# Nanobody variants against a Lactococcus NUMOD-like protein

Our target was the DNA endonuclease I-HmuI-like NUMOD-like domain-containing protein from Lactococcus.

Target sequence: MAWSKESREKQSNRFLNPFKVIDYRGEVIAVYKNSVQAEKDGFQSNAIRQVLNGRAKSHKGFTFERISVDEYLEYIGEE

Starting nanobody, numbered sequentially along the chain: EVQLVESGGGVVQPGGSLRLSCVASRISFDSSAIAWYRQTPGNQRDWLATIAASGSITYADSVKGRFTVSRDNAKNTVYLQMNSLRPEDTALYYCRDIIGGYWGQGTLVTVSS

In silico complex, binder last:
Amino acid sequence: MAWSKESREKQSNRFLNPFKVIDYRGEVIAVYKNSVQAEKDGFQSNAIRQVLNGRAKSHKGFTFERISVDEYLEYIGEE
Amino acid sequence: EVQLVESGGGVVQPGGSLRLSCVASRISFDSSAIAWYRQTPGNQRDWLATIAASGSITYADSVKGRFTVSRDNAKNTVYLQMNSLRPEDTALYYCRDIIGGYWGQGTLVTVSS
């Protein structure tokens, strides 16, 4: 049975663990809803986590900063 | 080697529209995130938007609602549709391959009354 639209949106929000991608100049250049989304663009989830936890300085020349779900929704223009 | 070529810049009146193109070559375009930036003289490049390989898009607050990004993987092209243009949108516009770190040469947009 296919998932309803509301059920899919609810499930998608349950996987929100969003973060900013920050380049070497300190600019925010992307926002991802989770590390799985970032992997599709060539980032590595474990490496992102290591930077977020302070165990690594950078990944592929980028740093990362966790943001609240509300802040993420403002970036993408949704609630 | 990866190459990115922007085009579509020009002179437009306030309130007008332009569509910029970024053509990428020699990359796995369907697995590349492409971002748009702009730069005014004496300033650093400002990020505008990123389109993920998945098609998901993130916009800077300054352009949200006025600019839209799209991609056509068959043509290895990302577009920036700019609407309701203002004089402060006057800048050199660049696209960038985020993971590879490659930049295009830029295309100039002038919004003049």
């Amino acid at each position: 049975m296919a998932w309803s639209k509301e059920s899919r949106e609810k499930q998608s929000n349950r996987f929100l663990n969003p973060f900013k991608v920050i380049d070497y100049r300190g600019e925010v250049i992307a926002v991802y809803k989770n590390s799985v989304q970032a992997e599709k663009d060539g980032f590595q989830s474990n490496a992102i986590r290591q930077v977020l936890n302070g165990r690594a300085k950078s990944h592929k020349g980028f740093t990362f900063e966790r943001i609240s779900v509300d802040e993420y929704l403002e970036y993408i223009g949704e609630e | 080697e990866v190459q990115l070529v922007e085009s579509g810049g020009g002179v437009v009146q306030p309130g007008g529209s332009l569509r910029l193109s970024c053509v990428a070559s020699r990359i796995s375009f369907d697995s590349s995130a492409i971002a748009w930036y702009r730069q005014t003289p004496g300033n650093q490049r400002d990020w505008l938007a990123t389109i993920a390989a998945s098609g998901s898009i993130t916009y800077a607050d300054s352009v949200k609602g006025r600019f839209t990004v799209s991609r056509d993987n068959a043509k290895n092209t990302v577009y920036l549709q700019m609407n309701s243009l203002r004089p402060e949108d006057t800048a050199l516009y660049y696209c960038r391959d985020i993971i590879g770190g490659y930049w295009g040469q830029g295309t100039l947009v002038t919004v003049s009354s």

All the structures and outcomes here came from computational prediction rather than measurement, and real binding may differ.

## 1. I98→V

We began in the binder's CDR3, where I98 rested against the target's I29 and F62. Valine offered the same branched, greasy character with one carbon fewer. With I98→V, the predicted complex stayed about as strong as the starting one.

The valine kept F62 but no longer reached I29, and the binder's neighboring I99 lost touch with the target's D41. Apparently a smaller hydrophobic side chain was enough here. We kept the starting design.

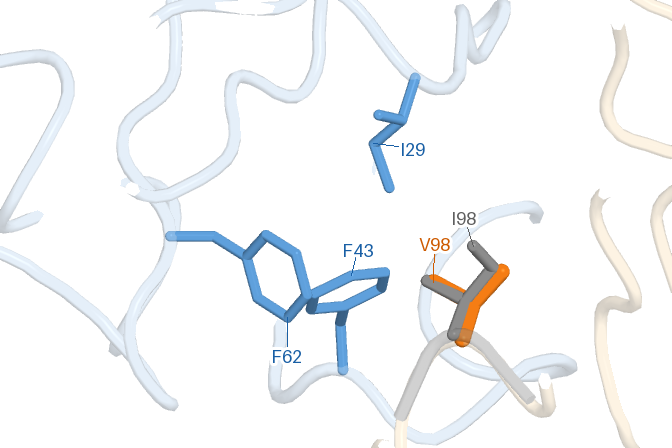
I98→V beside the target's I29, F43 and F62, with the old side chain in gray, the new one in orange and target residues in blue. Dashes in these pictures mark polar contacts in a single prediction; a bond that most other predictions lack is treated as absent in the text.

## 2. A52→Q

Over in CDR2, the binder's A52 only grazed the target's D41. With A52→Q, the model suggested far tighter binding than for the starting design.

The glutamine lay against the target's Y32 and Q37, and hydrogen-bonded to Q37 and the backbone of V31. Around it, the partners reshuffled. The binder's S54 took over from S56 in bonding to Q37, T58 gave up its bond to the V31 backbone, and I99 lost contact with D41. Why the gain? Probably because glutamine could span a gap that alanine left open, with an amide at its tip to meet polar groups on the far side. This became the best design so far.

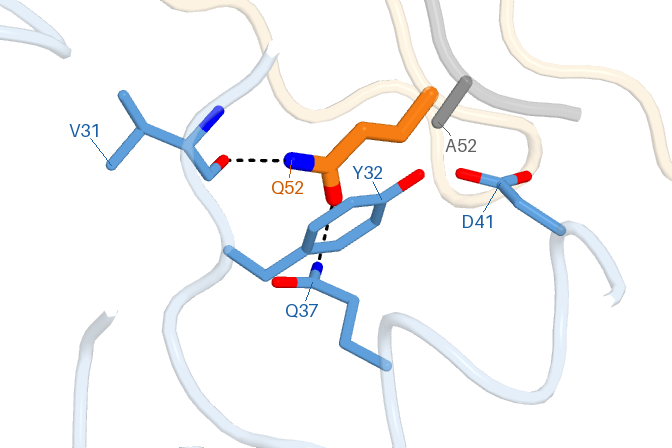
A52→Q with the target's V31, Y32, Q37 and D41.

## 3. S32→K and I98→T

This variant made two replacements. The binder's S32, in CDR1, had only brushed the target's D41, while I98 leaned on the target's I29. Given S32→K and I98→T, the variant was expected to fall short of the best design so far.

The lysine remained at the fringe of D41, and the threonine made only faint contact with I29 and F62. There were gains elsewhere: the binder's R45 backbone bonded to the target's R25, W47 met the target's E27, and I99 regained D41. Putting a hydroxyl beside a hydrophobic patch may have outweighed these, but we could not separate the two replacements. Neither was kept.

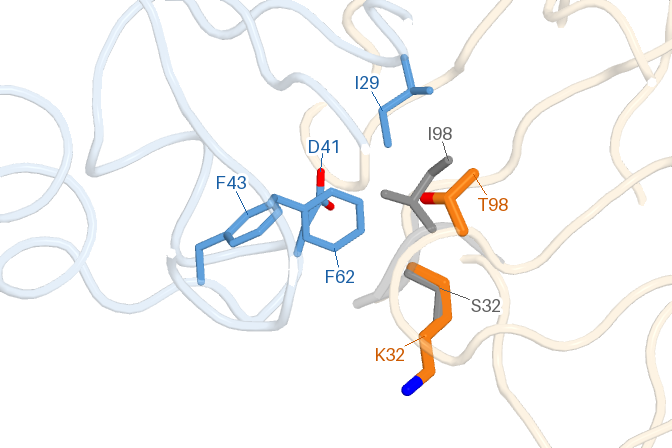
S32→K and I98→T with the target's I29, D41, F43 and F62.

## 4. A33→P

One step along CDR1, the binder's A33 sat against the target's D41. The A33→P variant was predicted to perform better against the target than the best design so far.

Proline touched the same residue, but the whole binder shifted its position. Its framework D46 formed a salt bridge with the target's R25, T58 moved from the target's V31 to I29, and I99 reached D41. The binder's T50 lost contact with the target's A30, and its Y59 lost a backbone hydrogen bond to the target's Y75. Proline restricts the backbone, so it may have held the loop in a shape that suited this new seating. We carried it forward along with Q52.

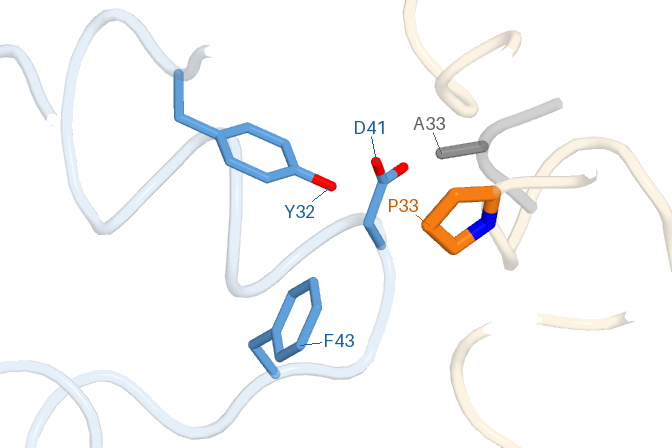
A33→P with the target's Y32, D41 and F43.

## 5. S32→R

Next door, the binder's S32 still made only glancing contact with the target's D41. As for S32→R, predicted binding was essentially unaffected.

You might expect arginine to pair with an aspartate, but it stayed as marginal as the serine and formed no salt bridge. The position seemed too peripheral to profit from a positive charge, and serine stayed.

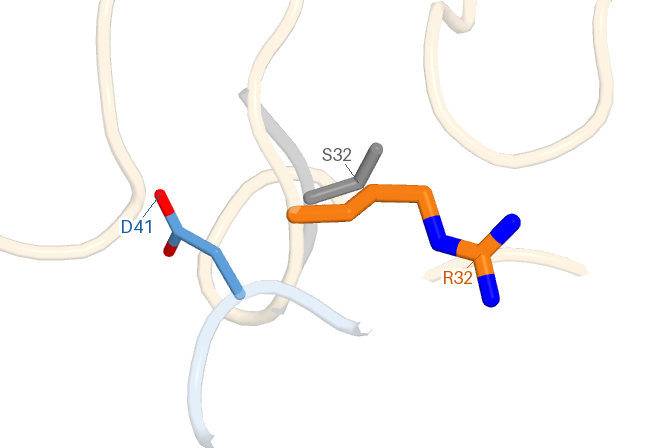
S32→R near the target's D41.

## 6. T50→I

The binder's T50, in CDR2, hydrogen-bonded to the backbone of I29 in a target strand. The T50→I variant's affinity was estimated to be far lower than that of the best design so far.

The model could not place this binder with any confidence, so we had no new contacts to inspect. Isoleucine is branched like threonine, but it is larger and has no hydroxyl. Losing the bond to the strand was a plausible cause, perhaps made worse by crowding. We kept threonine.

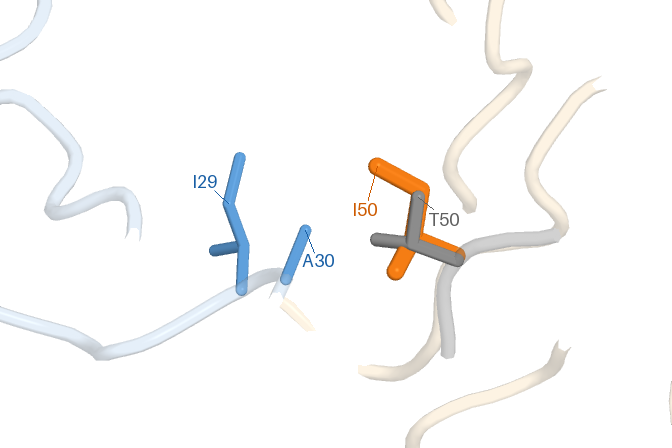
T50→I with the target's I29 and A30.

## 7. S32→E

We returned to the binder's S32, at the edge of the target's D41, this time with a negative charge. Owing to S32→E, the modelled complex weakened relative to the best design so far.

The glutamate also made little contact, so direct interactions did not explain the drop. Charges act at a distance, though, and repulsion from D41 would fit with glutamate being penalized where arginine was tolerated. The replacement was dropped.

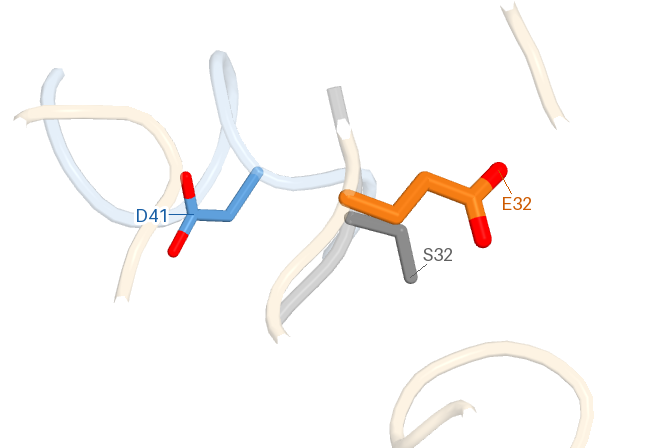
S32→E near the target's D41.

## 8. Q52→R

By now the binder's Q52 was nestled against the target's A30 and Y32. With Q52→R, the prediction was for looser binding than in the best design so far.

Arginine kept Y32 but traded A30 for D41, and the backbone of the binder's A53 lost its hydrogen bond to D41. The framework gained bonds, from Y37 to the target's D23 and from the R45 backbone to the target's Y24, but these evidently did not compensate. Alanine had seemed too short here, and arginine was perhaps too long, disturbing its neighbor's hold. Glutamine stayed.

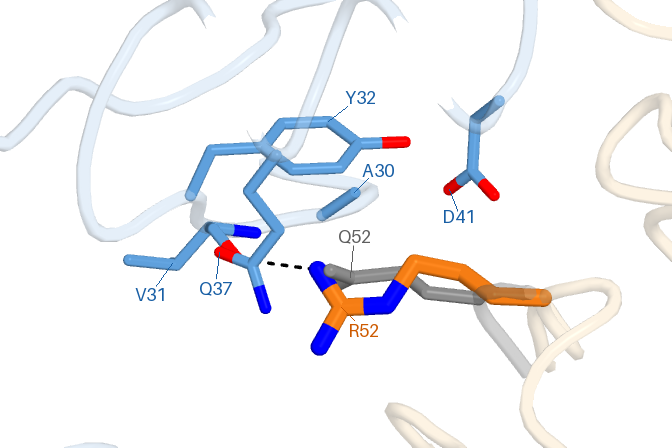
Q52→R with the target's A30, V31, Y32, Q37 and D41.

## 9. A53→G and I98→V

Here two side chains shrank together. The binder's A53, in CDR2, bonded through its backbone to the target's D41, and I98 contacted the target's I29 and F62. Given A53→G and I98→V, the variant was expected to surpass the best design so far.

Glycine preserved the backbone bond, and this time valine reached both I29 and F62. The contacts therefore offered no clear explanation. Glycine may have let the loop turn more comfortably, but the earlier valine result came from a different background, so we could not credit either replacement alone. Both joined P33 and Q52 in the best design so far.

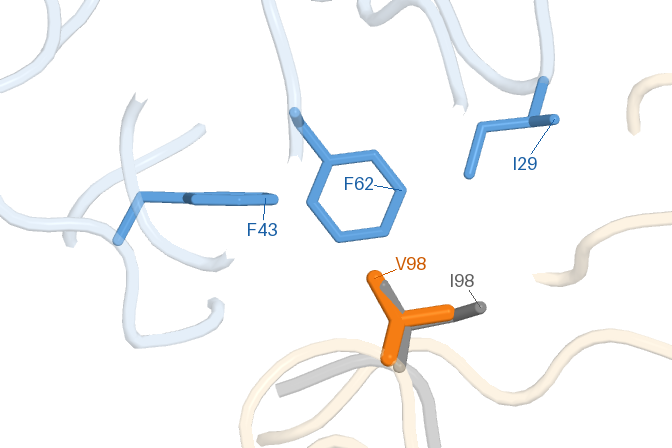
I98→V with the target's I29, F43 and F62.

## 10. S31→T

Back in CDR1, the binder's S31 skimmed K40 and D41 on a target helix. Against the target, the S31→T variant was predicted to perform on par with the best design so far.

Threonine touched the same residues just as lightly. Its extra methyl group apparently found nothing to settle against, and we left serine in place.

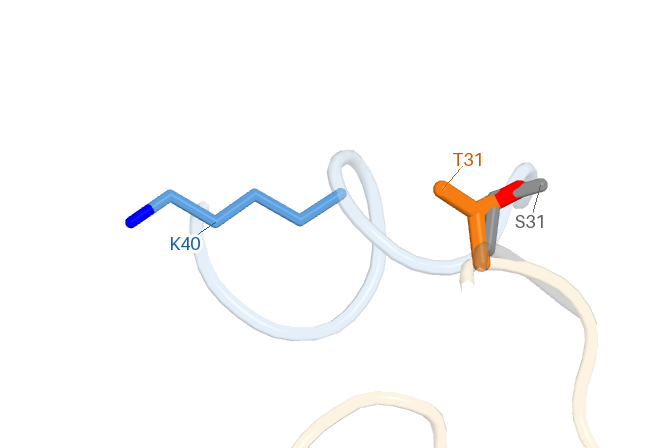
S31→T near the target's K40.

## 11. S54→N

The binder's S54, in CDR2, now had only a slight brush with the target's Q37 and D41. When it came to S54→N, computed binding was about the same as for the best design so far.

Asparagine can both donate and accept hydrogen bonds, yet it remained just as loosely associated with those residues. Having polar partners nearby was seemingly not enough without the right geometry. It was not adopted.

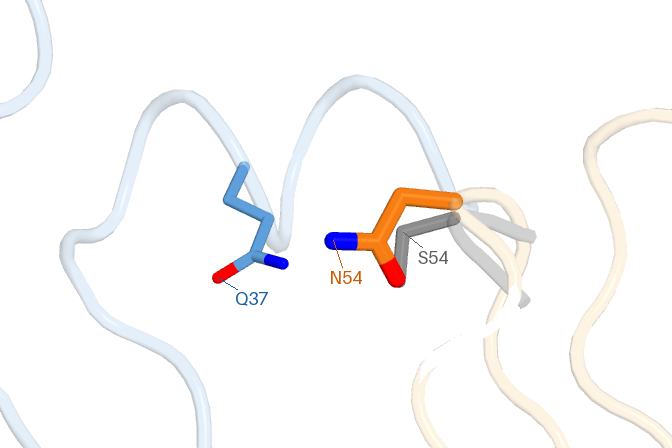
S54→N near the target's Q37.

## 12. S31→T and S32→R

This variant combined two CDR1 replacements. The binder's S31 lay at the margin of the target's K40 and D41, and S32 at the margin of D41. With S31→T and S32→R, affinity was estimated to be close to that of the best design so far.

Neither new side chain engaged the target any more firmly. As with each one alone, this suggested that both positions sat on the rim of the interface. Both serines stayed.

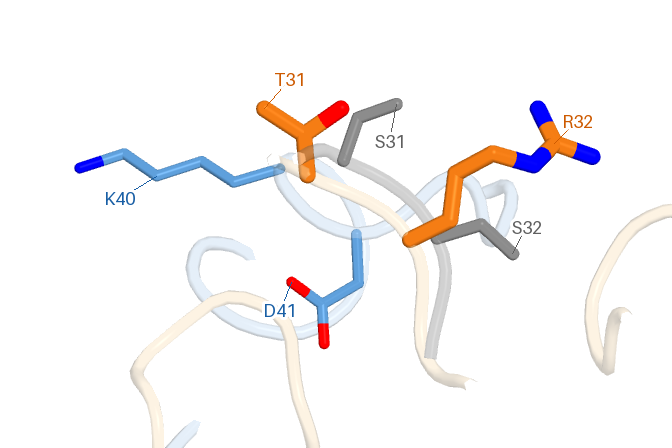
S31→T and S32→R with the target's K40 and D41.

## 13. T50→G and I99→V

The binder's T50 held its bond to the target's I29 backbone, while I99, in CDR3, fitted against the target's D41, G42, F43 and K60. Owing to T50→G and I99→V, the predicted complex weakened greatly compared with the best design so far.

Glycine made no lasting contact, and valine kept G42, F43 and K60 but lost D41. The binder's Q44 and R45 also let go of the target's R25, and T58 left I29. The damage could have come from either replacement, although losing the threonine hydroxyl would fit what we saw with isoleucine at position 50. We kept neither.

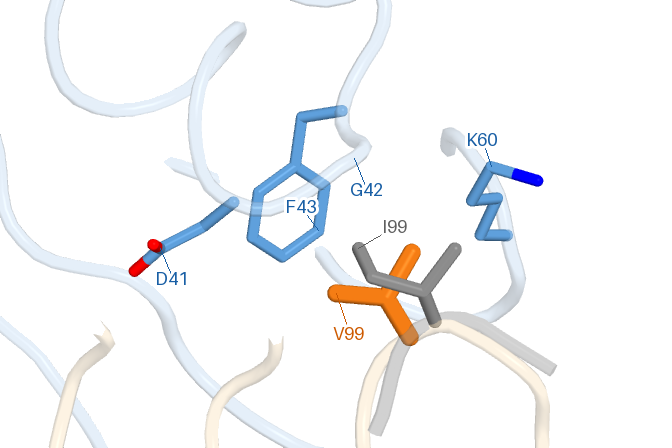
I99→V with the target's D41, G42, F43 and K60.

## 14. S32→R

Arginine came up again at the binder's S32, still just within reach of the target's D41, now in the design carrying G53 and V98. The model put S32→R roughly level with the best design so far.

Once more the arginine only grazed D41. The changes elsewhere had apparently given it no new opportunity, and serine remained.

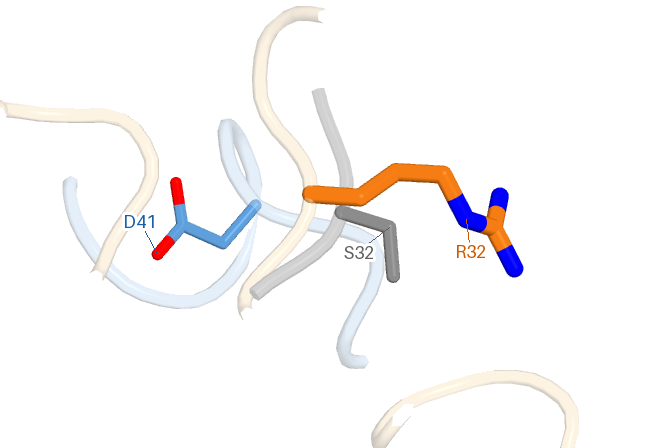
S32→R beside the target's D41.

## 15. I99→Y

Now the binder's I99 changed on its own, from its seat among the target's D41, G42, F43 and K60. Given I99→Y, the variant was expected to fall far short of the best design so far.

Tyrosine kept contact with G42, F43 and K60, and even added a hydrogen bond to the G42 backbone. But it lost D41, and the binder's T58 no longer rested against the target's Y75. A long, flat ring probably fitted this site poorly and nudged the binder out of place. Notice that a new hydrogen bond did not guarantee a better prediction. Isoleucine stayed.

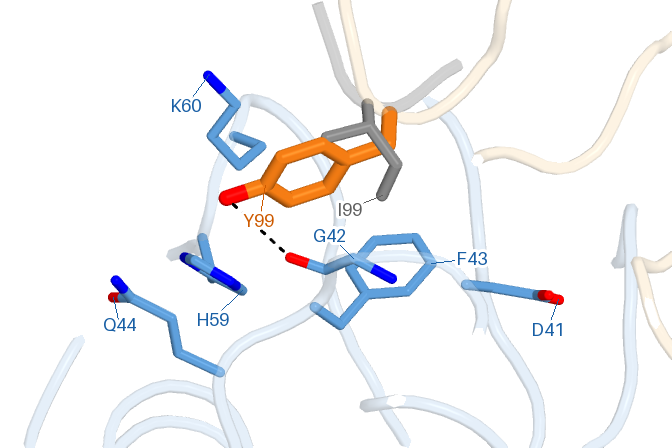
I99→Y with the target's D41, G42, F43, Q44, H59 and K60.

## 16. I57→L and I99→W

The binder's I57, in CDR2, had no consistent contact with the target, whereas I99 touched D41, G42, F43 and K60. The variant with I57→L and I99→W was predicted to perform far worse than the best design so far.

No reliable binding arrangement emerged. After the tyrosine result, the still bulkier tryptophan was the natural suspect, though we could not exclude an effect of leucine on the shape of CDR2. Both were discarded.

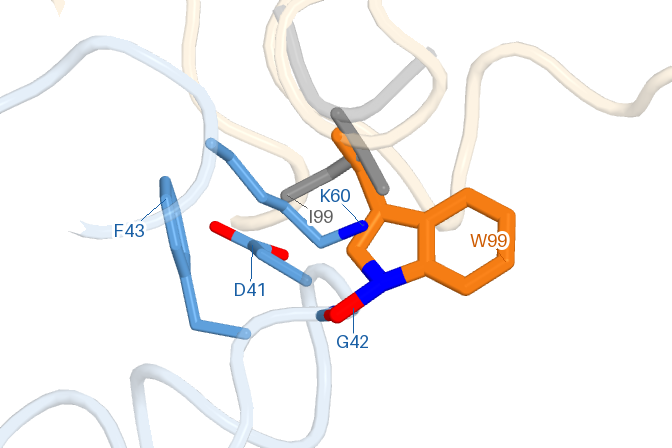
I99→W with the target's D41, G42, F43 and K60.

## 17. T58→L and I99→N

The binder's T58, in CDR2, touched the target's I29 and Y75 and hydrogen-bonded to Y75, while I99 occupied its usual site by D41, G42, F43 and K60. With T58→L and I99→N, predicted binding suffered relative to the best design so far.

Leucine moved over to the target's A30 and V31, giving up the bond to Y75. Asparagine stayed against G42 and K60 and hydrogen-bonded to K60 and the backbones of D41 and G42, but it lost F43. Those polar bonds may have been poor payment for the lost hydrophobic contact, or leucine may have caused the drop. Neither was kept.

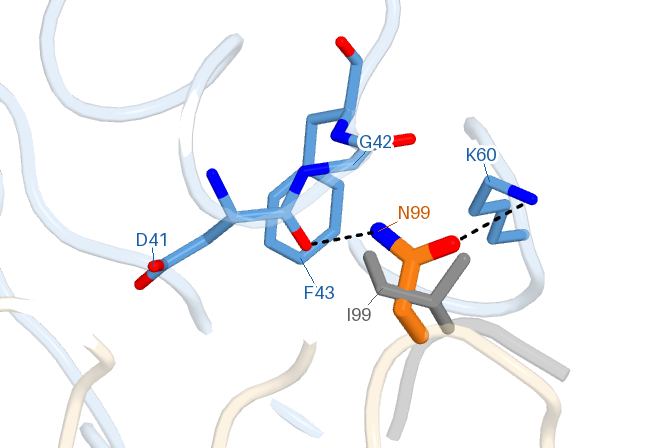
I99→N with the target's D41, G42, F43 and K60.

## What this target wants from a binder

The best design overall was variant 9, carrying A33→P, A52→Q, A53→G and I98→V. It was predicted to bind far better than the starting design, with moderate confidence in the modelled interface.

Final sequence: EVQLVESGGGVVQPGGSLRLSCVASRISFDSSPIAWYRQTPGNQRDWLATIQGSGSITYADSVKGRFTVSRDNAKNTVYLQMNSLRPEDTALYYCRDVIGGYWGQGTLVTVSS

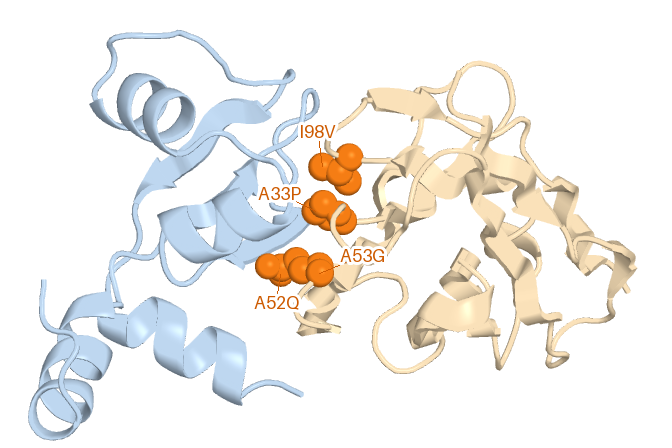
The whole final complex, with the target in pale blue, the binder in pale orange and the side chains that differ from the start as orange spheres.

So what did the predictions favor? Along the target's strand from I29 to Y32, they favored neutral polar side chains that could bond to the backbone: threonine at binder position 50 and glutamine at 52. Beside the target's D41, they favored proline at 33 and a backbone hydrogen bond from 53, where glycine was kept together with V98.

In CDR3, the preference was for branched hydrophobic residues: valine or isoleucine at 98 against the target's I29 and F62, and isoleucine at 99 against D41, G42, F43 and K60. The binder's W47 and T58 added contact with I29, and T58 also bonded to the target's Y75. In the framework, Q44, R45 and D46 held the target's R25, and K64 formed a salt bridge with its E78, though none of the framework residues was varied.

The predictions offered no reward for the replacements tried at binder positions 31 and 54, or for arginine at 32. They argued against a negative charge at 32, arginine at 52, giving up the hydroxyl at 50 and an aromatic ring at 99. Polar residues at 98 or 99 and leucine at 58 also looked unpromising, although each was seen only alongside another replacement.